This post is about a minibinder for ATP-dependent Clp protease adapter protein ClpS from Alphaproteobacteria.

Target sequence: MVNLDEYFPMYFNEKITMSEDENIDVSLATKATPKTKKPKMYKVILLNDDYTPMEFVVHILERYFGTTGSQAYELMMLVHQKGLAVVGVFSHDIAETKVMQVTELAQKHQHPLQCTMEKE

Starting binder: FPFKYIEELLEIYDKGDEEELRERIREVVDLPYSDSIQRMIRILIEMVDVDEEERRKLERILEILEEARAARQ

Predicted complex (target, then binder):
């Protein structure tokens, strides 16, 4: 049987932290602040599960995250092996759009794939 | 994440019924992400160090899949 877990050239930055932004969204002050000139960037995170087909995940990565076939495969394997991984970094509105697109397509195909975002 | 479609095709291949394999491949070609499935088979053949028997199976499956996609056009 094919051992796909061993093959991944790593050029993704795994040092990006996965914490803290979930706790901040209860603060009304962040919504009320003046807009800054430097946009805040958000990590989009994909989570592994035991039911979503690998082929669908590769499709998601190719369609919404701008990876090529081999890069998409490698990124899918990273999520699979680590349980979650950052799949892209975008401005707030673009990150929200990506999360929504992934979530809606997964639900359409009845896959439990989860996608979240957090501030970089 | 399980290998759903590629594992199914390999299982059908192992049964030795090539007509069943071809019928299933025609269904796979109709999936909205059939291109991604095809590319993933190529990745397995070219970039993963699979054993020689598995490579032969994947190469045959890929050949039939490419024929089925070309026939749709």
């Amino acid at each position: 049987m094919v051992n796909l877990d061993e093959y991944f050239p790593m050029y993704f930055n795994e040092k990006i932290t996965m914490s803290e932004d979930e706790n901040i969204d209860v603060s009304l002050a962040t919504k009320a602040t003046p807009k800054t000139k430097k946009p805040k960037m958000y990590k989009v995170i994909l989570l592994n599960d035991d039911y979503t087909p690998m082929e669908f995940v590769v499709h998601i990565l190719e369609r919404y995250f701008g990876t090529t076939g081999s890069q998409a495969y490698e990124l899918m394997m990273l999520v699979h092996q680590k349980g979650l991984a950052v799949v892209g970094v975008f401005s707030h509105d673009i990150a929200e759009t990506k999360v929504m697109q992934v979530t809606e397509l997964a639900q359409k195909h009845q896959h439990p794939l989860q996608c979240t975002m957090e501030k970089e | 994440f399980p290998f759903k479609y590629i594992e199914e095709l390999l299982e059908i291949y192992d049964k030795g019924d090539e007509e069943e394999l071809r019928e299933r491949i025609r269904e796979v070609v109709d999936l909205p992400y059939s291109d991604s499935i095809q590319r993933m088979i190529r990745i397995l053949i070219e970039m993963v160090d699979v054993d020689e028997e598995e490579r032969r199976k994947l190469e045959r499956i890929l050949e039939i899949l490419e024929e089925a996609r070309a026939a749709r056009q």

Every structure and every binding change described here is computed; nothing has been measured at the bench.

## Phe3Ile with Arg39His

Q: Is Phe3Ile together with Arg39His expected to increase the affinity of the binder for the target?

A: No; a large decrease is expected, so the starting design stays the running best. In that design, the binder's Phe3, in the N-terminal loop, packs on the target's Met54, while Arg39, on helix 3, forms a salt bridge with the target's Glu62. The candidate's pose isn't predicted confidently, so its new contacts can't be read. Losing phenylalanine's bulk and arginine's dependable positive charge may both matter, but the pair can't be separated here.

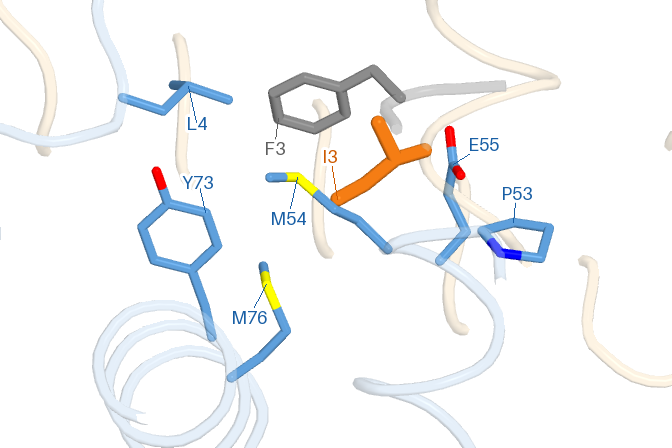
Phe3Ile in close-up, with the old side chain in gray, the new one in orange, and target residues including Met54, Glu55 and Tyr73 in blue. The close-ups each come from a single predicted structure, whose polar contacts are dashed; a bond that most other predictions lack is treated as absent in the text.

## Ile43Asn

Q: Consider Ile43Asn, on helix 3 of the binder. Does it raise, lower, or preserve binding to the target?

A: It lowers it, by prediction, and the swap is dropped. Ile43 packs on the target's Gly69, Ser70 and Tyr73. With asparagine there, the model no longer settles on a trustworthy arrangement at this spot. A likely reason is polarity: asparagine's amide is a poor replacement for a greasy side chain resting against an aromatic ring.

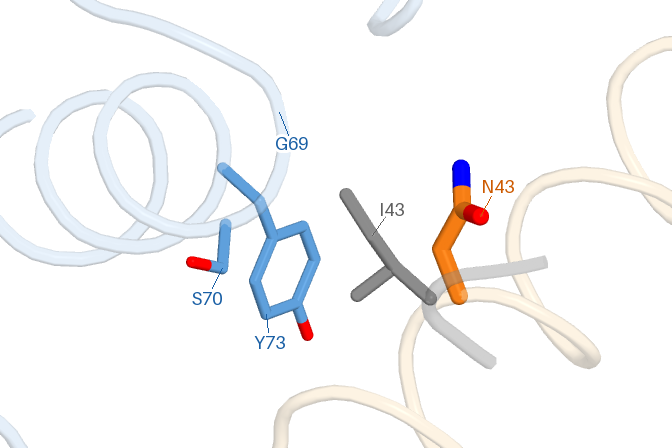
Ile43Asn in close-up, with the target's Gly69, Ser70 and Tyr73.

## Pro2Arg

Q: What would you expect if Pro2Arg, in the binder's N-terminal loop, were applied and then tested against the target?

A: Expect stronger binding, probably: the prediction is a plain improvement, and Pro2Arg is carried forward in the new running best. Pro2 packs on the target's Tyr51, Thr52 and Pro53, and its backbone pairs with that of Met54. Arg2 gives up the side-chain packing but keeps the Met54 pairing and adds a backbone hydrogen bond with Thr52. Proline lacks the backbone N–H that other residues have, so removing it may simply let this stretch hydrogen bond more freely.

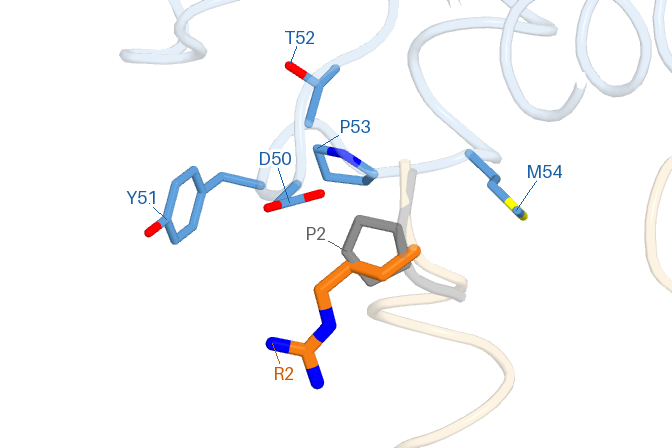
Pro2Arg in close-up, with target residues Asp50 through Met54.

## Phe1Ile

Q: If it isn't too much trouble, could you let me know whether Phe1Ile, at the very start of the binder, is likely to hurt the interaction with the target?

A: Yes, it likely hurts it, and the running best keeps Phe1. That phenylalanine is buried among many target residues, including Leu47, Asn48, Thr52, Met54, Val57, Met76 and His80, and its backbone bonds to Asn48, Asp49 and His80. Ile1 still packs on Thr52, Met54, Val57, Met76 and His80, but it loses the packing on Leu47 and Asn48 and the backbone bond to His80. The smaller, branched side chain probably fills this pocket less well.

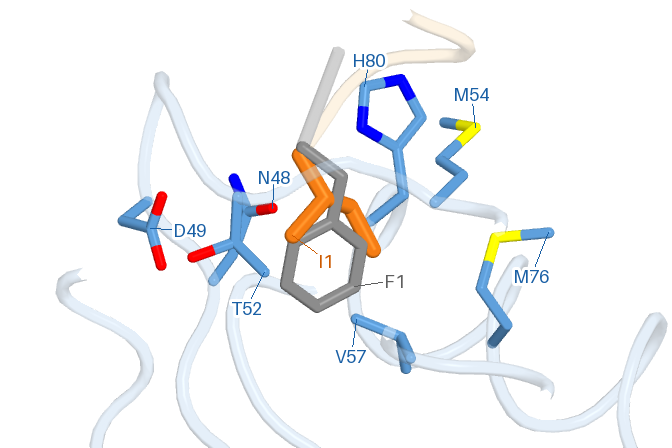
Phe1Ile in close-up, with target residues including Asn48, Met54, Val57, Met76 and His80.

## Tyr5Ile

Q: How's binding affected by Tyr5Ile, on helix 1 of the binder?

A: Negatively, according to the prediction, so Tyr5 stays. In the running best, Tyr5 packs on the target's Pro53 and Glu55, and its backbone hydrogen bonds to Glu55. Ile5 keeps the backbone bond but loses both packing contacts. Farther away, the binder's Met47 and Val48 also lose contacts with the target's Ser70 and Tyr73. Tyrosine's broad aromatic ring plausibly covers the proline in a way isoleucine can't.

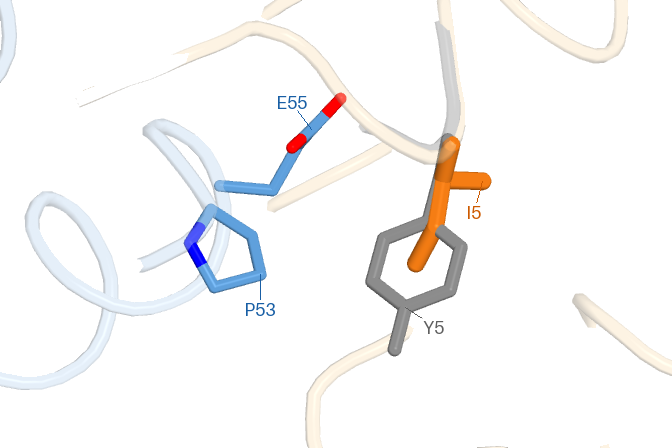
Tyr5Ile in close-up, with the target's Pro53 and Glu55.

## Phe3Tyr with Ile37Gly

Q: Would you kindly tell me whether the variant carrying Phe3Tyr and Ile37Gly is a gain or a loss for binding, in your view?

A: Seemingly a loss, and a large one by prediction; neither swap is kept. Phe3 packs on the target's Met54 and Tyr73. Tyr3 still packs on Met54 and now hydrogen bonds to Tyr73. On helix 3, Ile37 packs on the target's Glu55, but Gly37 only grazes it. Contacts made by the binder's Ser36, Met40 and Val48 thin out too. Glycine has no side chain to pack with, which may contribute, though this candidate alone can't divide the blame.

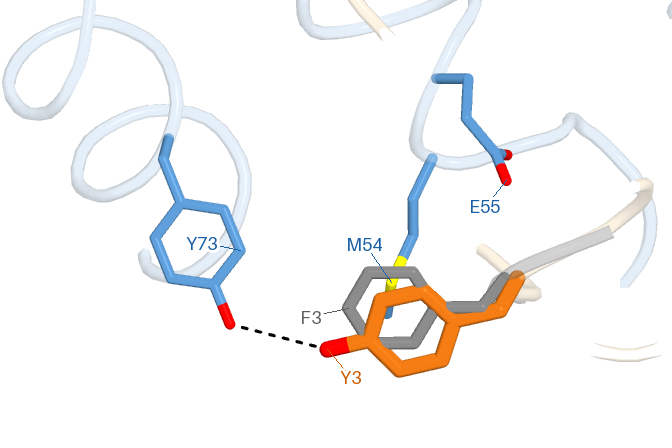
Phe3Tyr in close-up, with the target's Met54, Glu55 and Tyr73.

## Ser36Glu

Q: Is Ser36Glu, on helix 3, expected to increase the affinity of the binder for the target?

A: No; a large decrease is expected, and Ser36 remains. This small serine packs on the target's His59 and hydrogen bonds to both His59 and Glu62. The glutamate version yields no dependable pose, so its replacement contacts are unknown. Charge offers a sensible inference: a negative side chain now sits where the target already presents the negative Glu62.

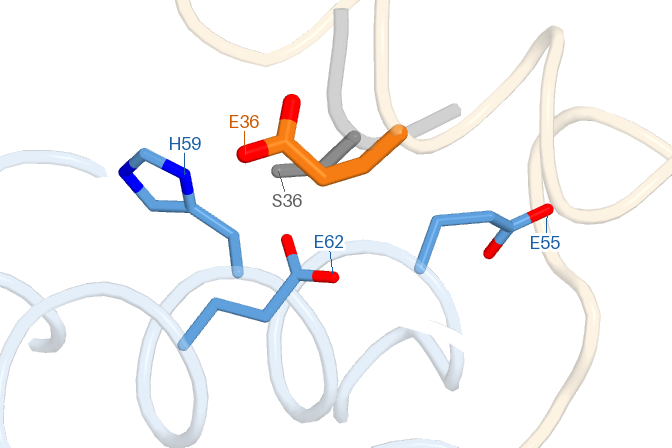
Ser36Glu in close-up, with the target's Glu55, His59 and Glu62.

## Phe1Val

Q: Consider Phe1Val, back at the binder's first residue. Does it raise, lower, or preserve binding to the target?

A: It lowers it, the prediction says, and Phe1 stays in the running best. Val1 keeps all the backbone hydrogen bonds, to Asn48, Asp49 and His80. Its side chain, however, packs only on Thr52, Met54 and His80, losing Val57 and Met76 among others. The binder's Phe3 picks up contacts with Glu55 and Met76, without rescuing the result. Since the backbone bonds survive, the likely problem is that valine is too small.

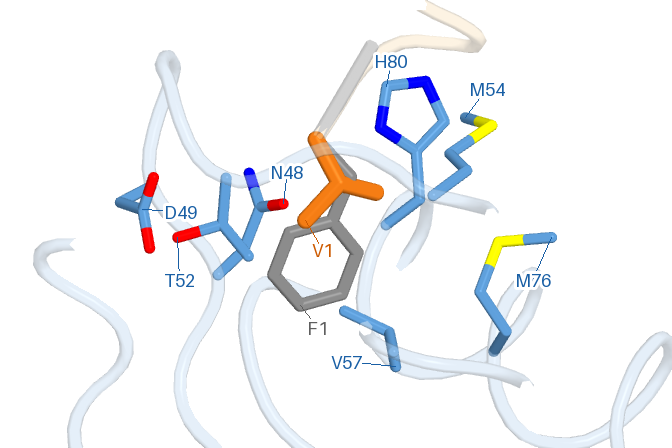
Phe1Val in close-up, with target residues including Asn48, Met54, Val57, Met76 and His80.

## Arg2Phe

Q: What would you expect if Arg2Phe were applied to the binder's N-terminal loop and then tested against the target?

A: Expect roughly unchanged binding; with no predicted gain, Arg2 is retained. Arg2 touches the target through backbone hydrogen bonds with Thr52 and Met54. Phe2 keeps both and adds packing on Tyr51, Thr52 and Pro53. That extra contact seems to buy little, perhaps because the backbone does most of the work at this position.

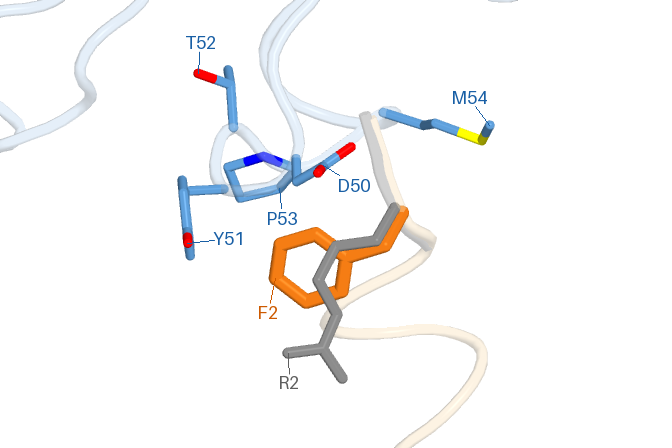
Arg2Phe in close-up, with target residues Asp50 through Met54.

## Arg2Tyr

Q: If it isn't too much trouble, could you let me know whether Arg2Tyr is likely to hurt the interaction with the target?

A: No, the interaction probably stays the same, and the running best doesn't change. Tyr2 keeps the backbone bonds with Thr52 and Met54 and packs on Tyr51, Thr52 and Pro53. A few contacts also appear between other binder residues and the target's N-terminal tail. As with phenylalanine, the added aromatic surface brings no predicted benefit, so the side chain at position 2 appears fairly interchangeable among these three.

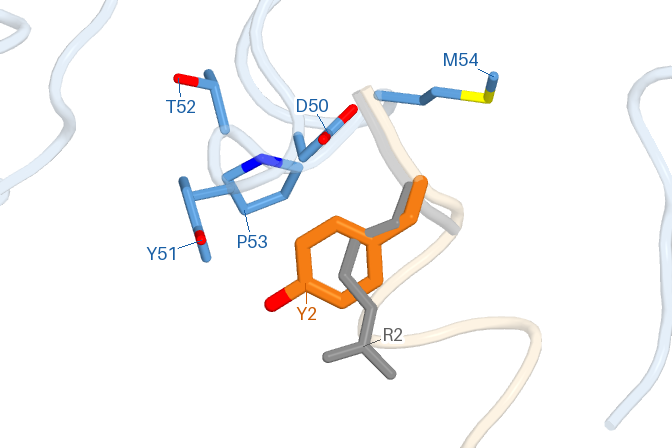
Arg2Tyr in close-up, with target residues Asp50 through Met54.

## Phe1Met

Q: How's binding affected by Phe1Met, at the binder's first residue?

A: Positively, and by a large predicted margin: Phe1Met joins Pro2Arg in the new running best. Met1 keeps the backbone bonds to Asn48, Asp49 and His80 and packs on Asn48, Met54, Val57, Met76 and His80. It touches fewer residues than Phe1 did, and Arg2 loses its bond with Thr52, so contacts alone don't explain the size of the gain. Methionine's long, flexible, unbranched side chain may suit the pocket better than isoleucine or valine, and perhaps more comfortably than the rigid phenylalanine ring.

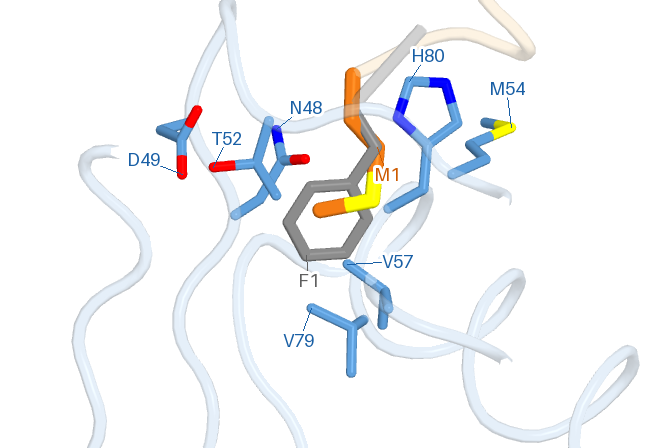
Phe1Met in close-up, with target residues including Asn48, Met54, Val57 and His80.

## Ile37Val

Q: Would you kindly tell me whether the Ile37Val variant, changed on helix 3, is a gain or a loss for binding, in your view?

A: Seemingly neither; a wash, by prediction, so Ile37 is kept. Both isoleucine and valine pack on the target's Glu55. The two are similar in shape and equally greasy, so it makes sense that the slightly smaller one serves about as well.

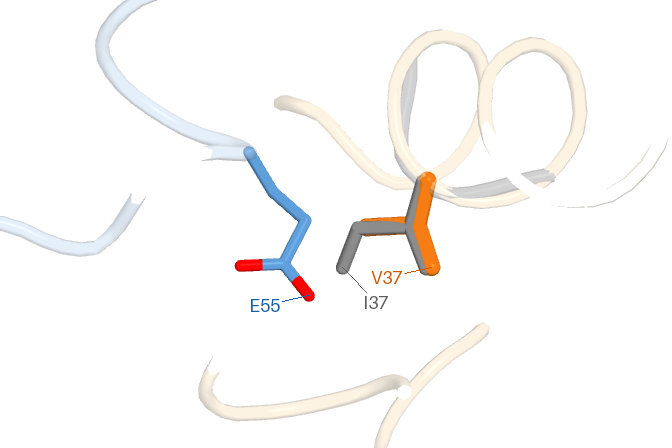
Ile37Val in close-up, with the target's Glu55.

## Arg39Met with Leu44Thr

Q: Is Arg39Met together with Leu44Thr expected to increase the affinity of the binder for the target?

A: No; a large decrease is expected, and both helix 3 residues revert. Arg39 packs on the target's Glu62 and forms a salt bridge with it, whereas Leu44 makes only slight contact with Tyr73. No reliable pose emerges for the candidate. Methionine can't replace arginine's charge opposite Glu62, which is a reasonable suspect, but Leu44Thr came along and its share is unknown.

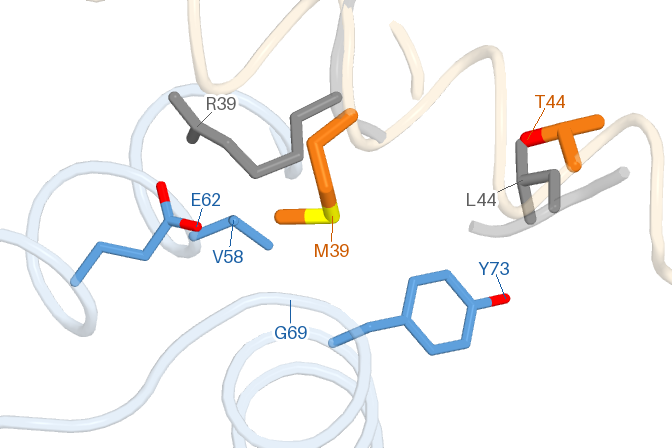
Arg39Met and Leu44Thr in close-up, with the target's Val58, Glu62, Gly69 and Tyr73.

## Phe3Glu with Tyr5Ala

Q: Consider Phe3Glu and Tyr5Ala, made together near the binder's N-terminus. Do they raise, lower, or preserve binding to the target?

A: They lower it, with a large predicted loss, and neither is kept. Phe3 now packs on the target's Met54, Glu55, Tyr73 and Met76; Tyr5 packs on Pro53 and Glu55 and bonds to Glu55 through its backbone. The new pose is too uncertain to interpret. Together the swaps remove two aromatic rings and place a negative charge near Glu55, which probably suits this surface badly, though neither can be singled out.

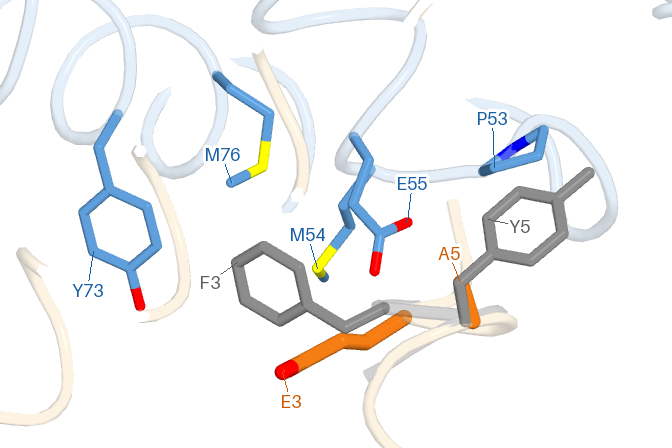
Phe3Glu and Tyr5Ala in close-up, with target residues including Pro53, Met54, Glu55 and Tyr73.

## Ile37Asn

Q: What would you expect if Ile37Asn, on helix 3, were applied to the binder and then tested against the target?

A: Expect much weaker binding, likely; Ile37 stays. Its packing on the target's Glu55 shrinks to a faint touch with Asn37, and Met1 loses its backbone bond to His80. Valine held its own here, so the trouble is probably asparagine's polarity rather than a small loss of size.

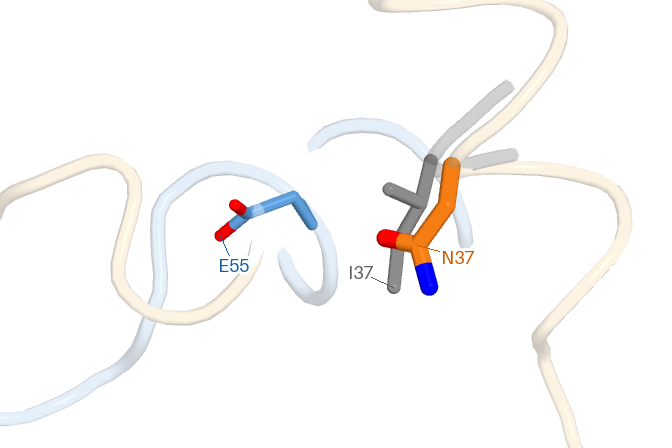
Ile37Asn in close-up, with the target's Glu55.

## Met40Ile with Leu44Gln

Q: If it isn't too much trouble, could you let me know whether Met40Ile plus Leu44Gln, both on helix 3, is likely to hurt the interaction with the target?

A: No, it should actually help: a plain improvement is predicted, and both swaps are carried forward. Met40 packs on the target's Val58 and Tyr73; Ile40 keeps those and also packs on Glu55. Leu44 hardly meets Tyr73, while Gln44 packs on it properly. Some contacts elsewhere are lost, from Met1 and Ser36. The fuller helix 3 packing may outweigh them, but the two swaps can't be credited separately.

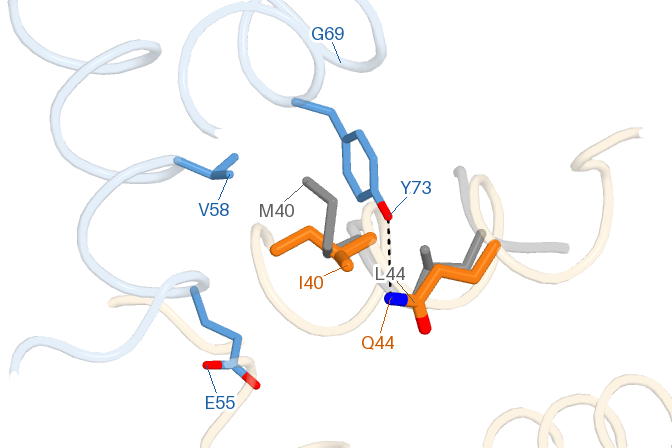
Met40Ile and Leu44Gln in close-up, with the target's Glu55, Val58, Gly69 and Tyr73.

## The overall best

The last running best is the overall best, carrying Phe1Met, Pro2Arg, Met40Ile and Leu44Gln. Its predicted binding is far better than the starting design's, and its interface is predicted with confidence.

Final binder: MRFKYIEELLEIYDKGDEEELRERIREVVDLPYSDSIQRIIRIQIEMVDVDEEERRKLERILEILEEARAARQ

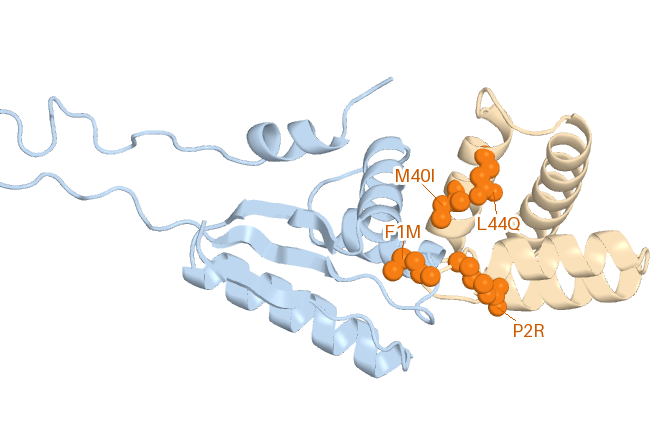
The whole final complex, with the target in pale blue, the binder in pale orange, and the side chains that differ from the start as orange spheres.

## What this target wants from a binder

ClpS is known for recognizing proteins by a bulky hydrophobic first residue, and the predictions likewise give the binder's position 1 great weight. They favor methionine there, then phenylalanine, with the shorter, branched isoleucine and valine behind. At position 2 they favor leaving proline out; arginine, phenylalanine and tyrosine come out about equal, so backbone bonding seems to matter more than the side chain.

Positions 3 and 5 favor aromatics against Met54, Pro53, Glu55 and Tyr73 of the target. Isoleucine at 5 loses on its own, whereas every swap at 3 was tested in a pair, so the case for phenylalanine is less certain.

On helix 3, positions 37 and 43 want greasy side chains: valine can stand in for isoleucine at 37, but asparagine is predicted to hurt at either site. Position 36 favors small serine over glutamate, which would bring negative charge toward Glu62. Arginine at 39 suits that same Glu62, though both of its replacements came with a second swap. Isoleucine at 40 and glutamine at 44 look good as a pair, with their separate value unknown.

In short, the predictions favor a snug hydrophobic first residue, aromatics just behind it, and a greasy helix face with one positive charge opposite Glu62. They advise against polar residues in the greasy positions and against added negative charge near Glu55 and Glu62.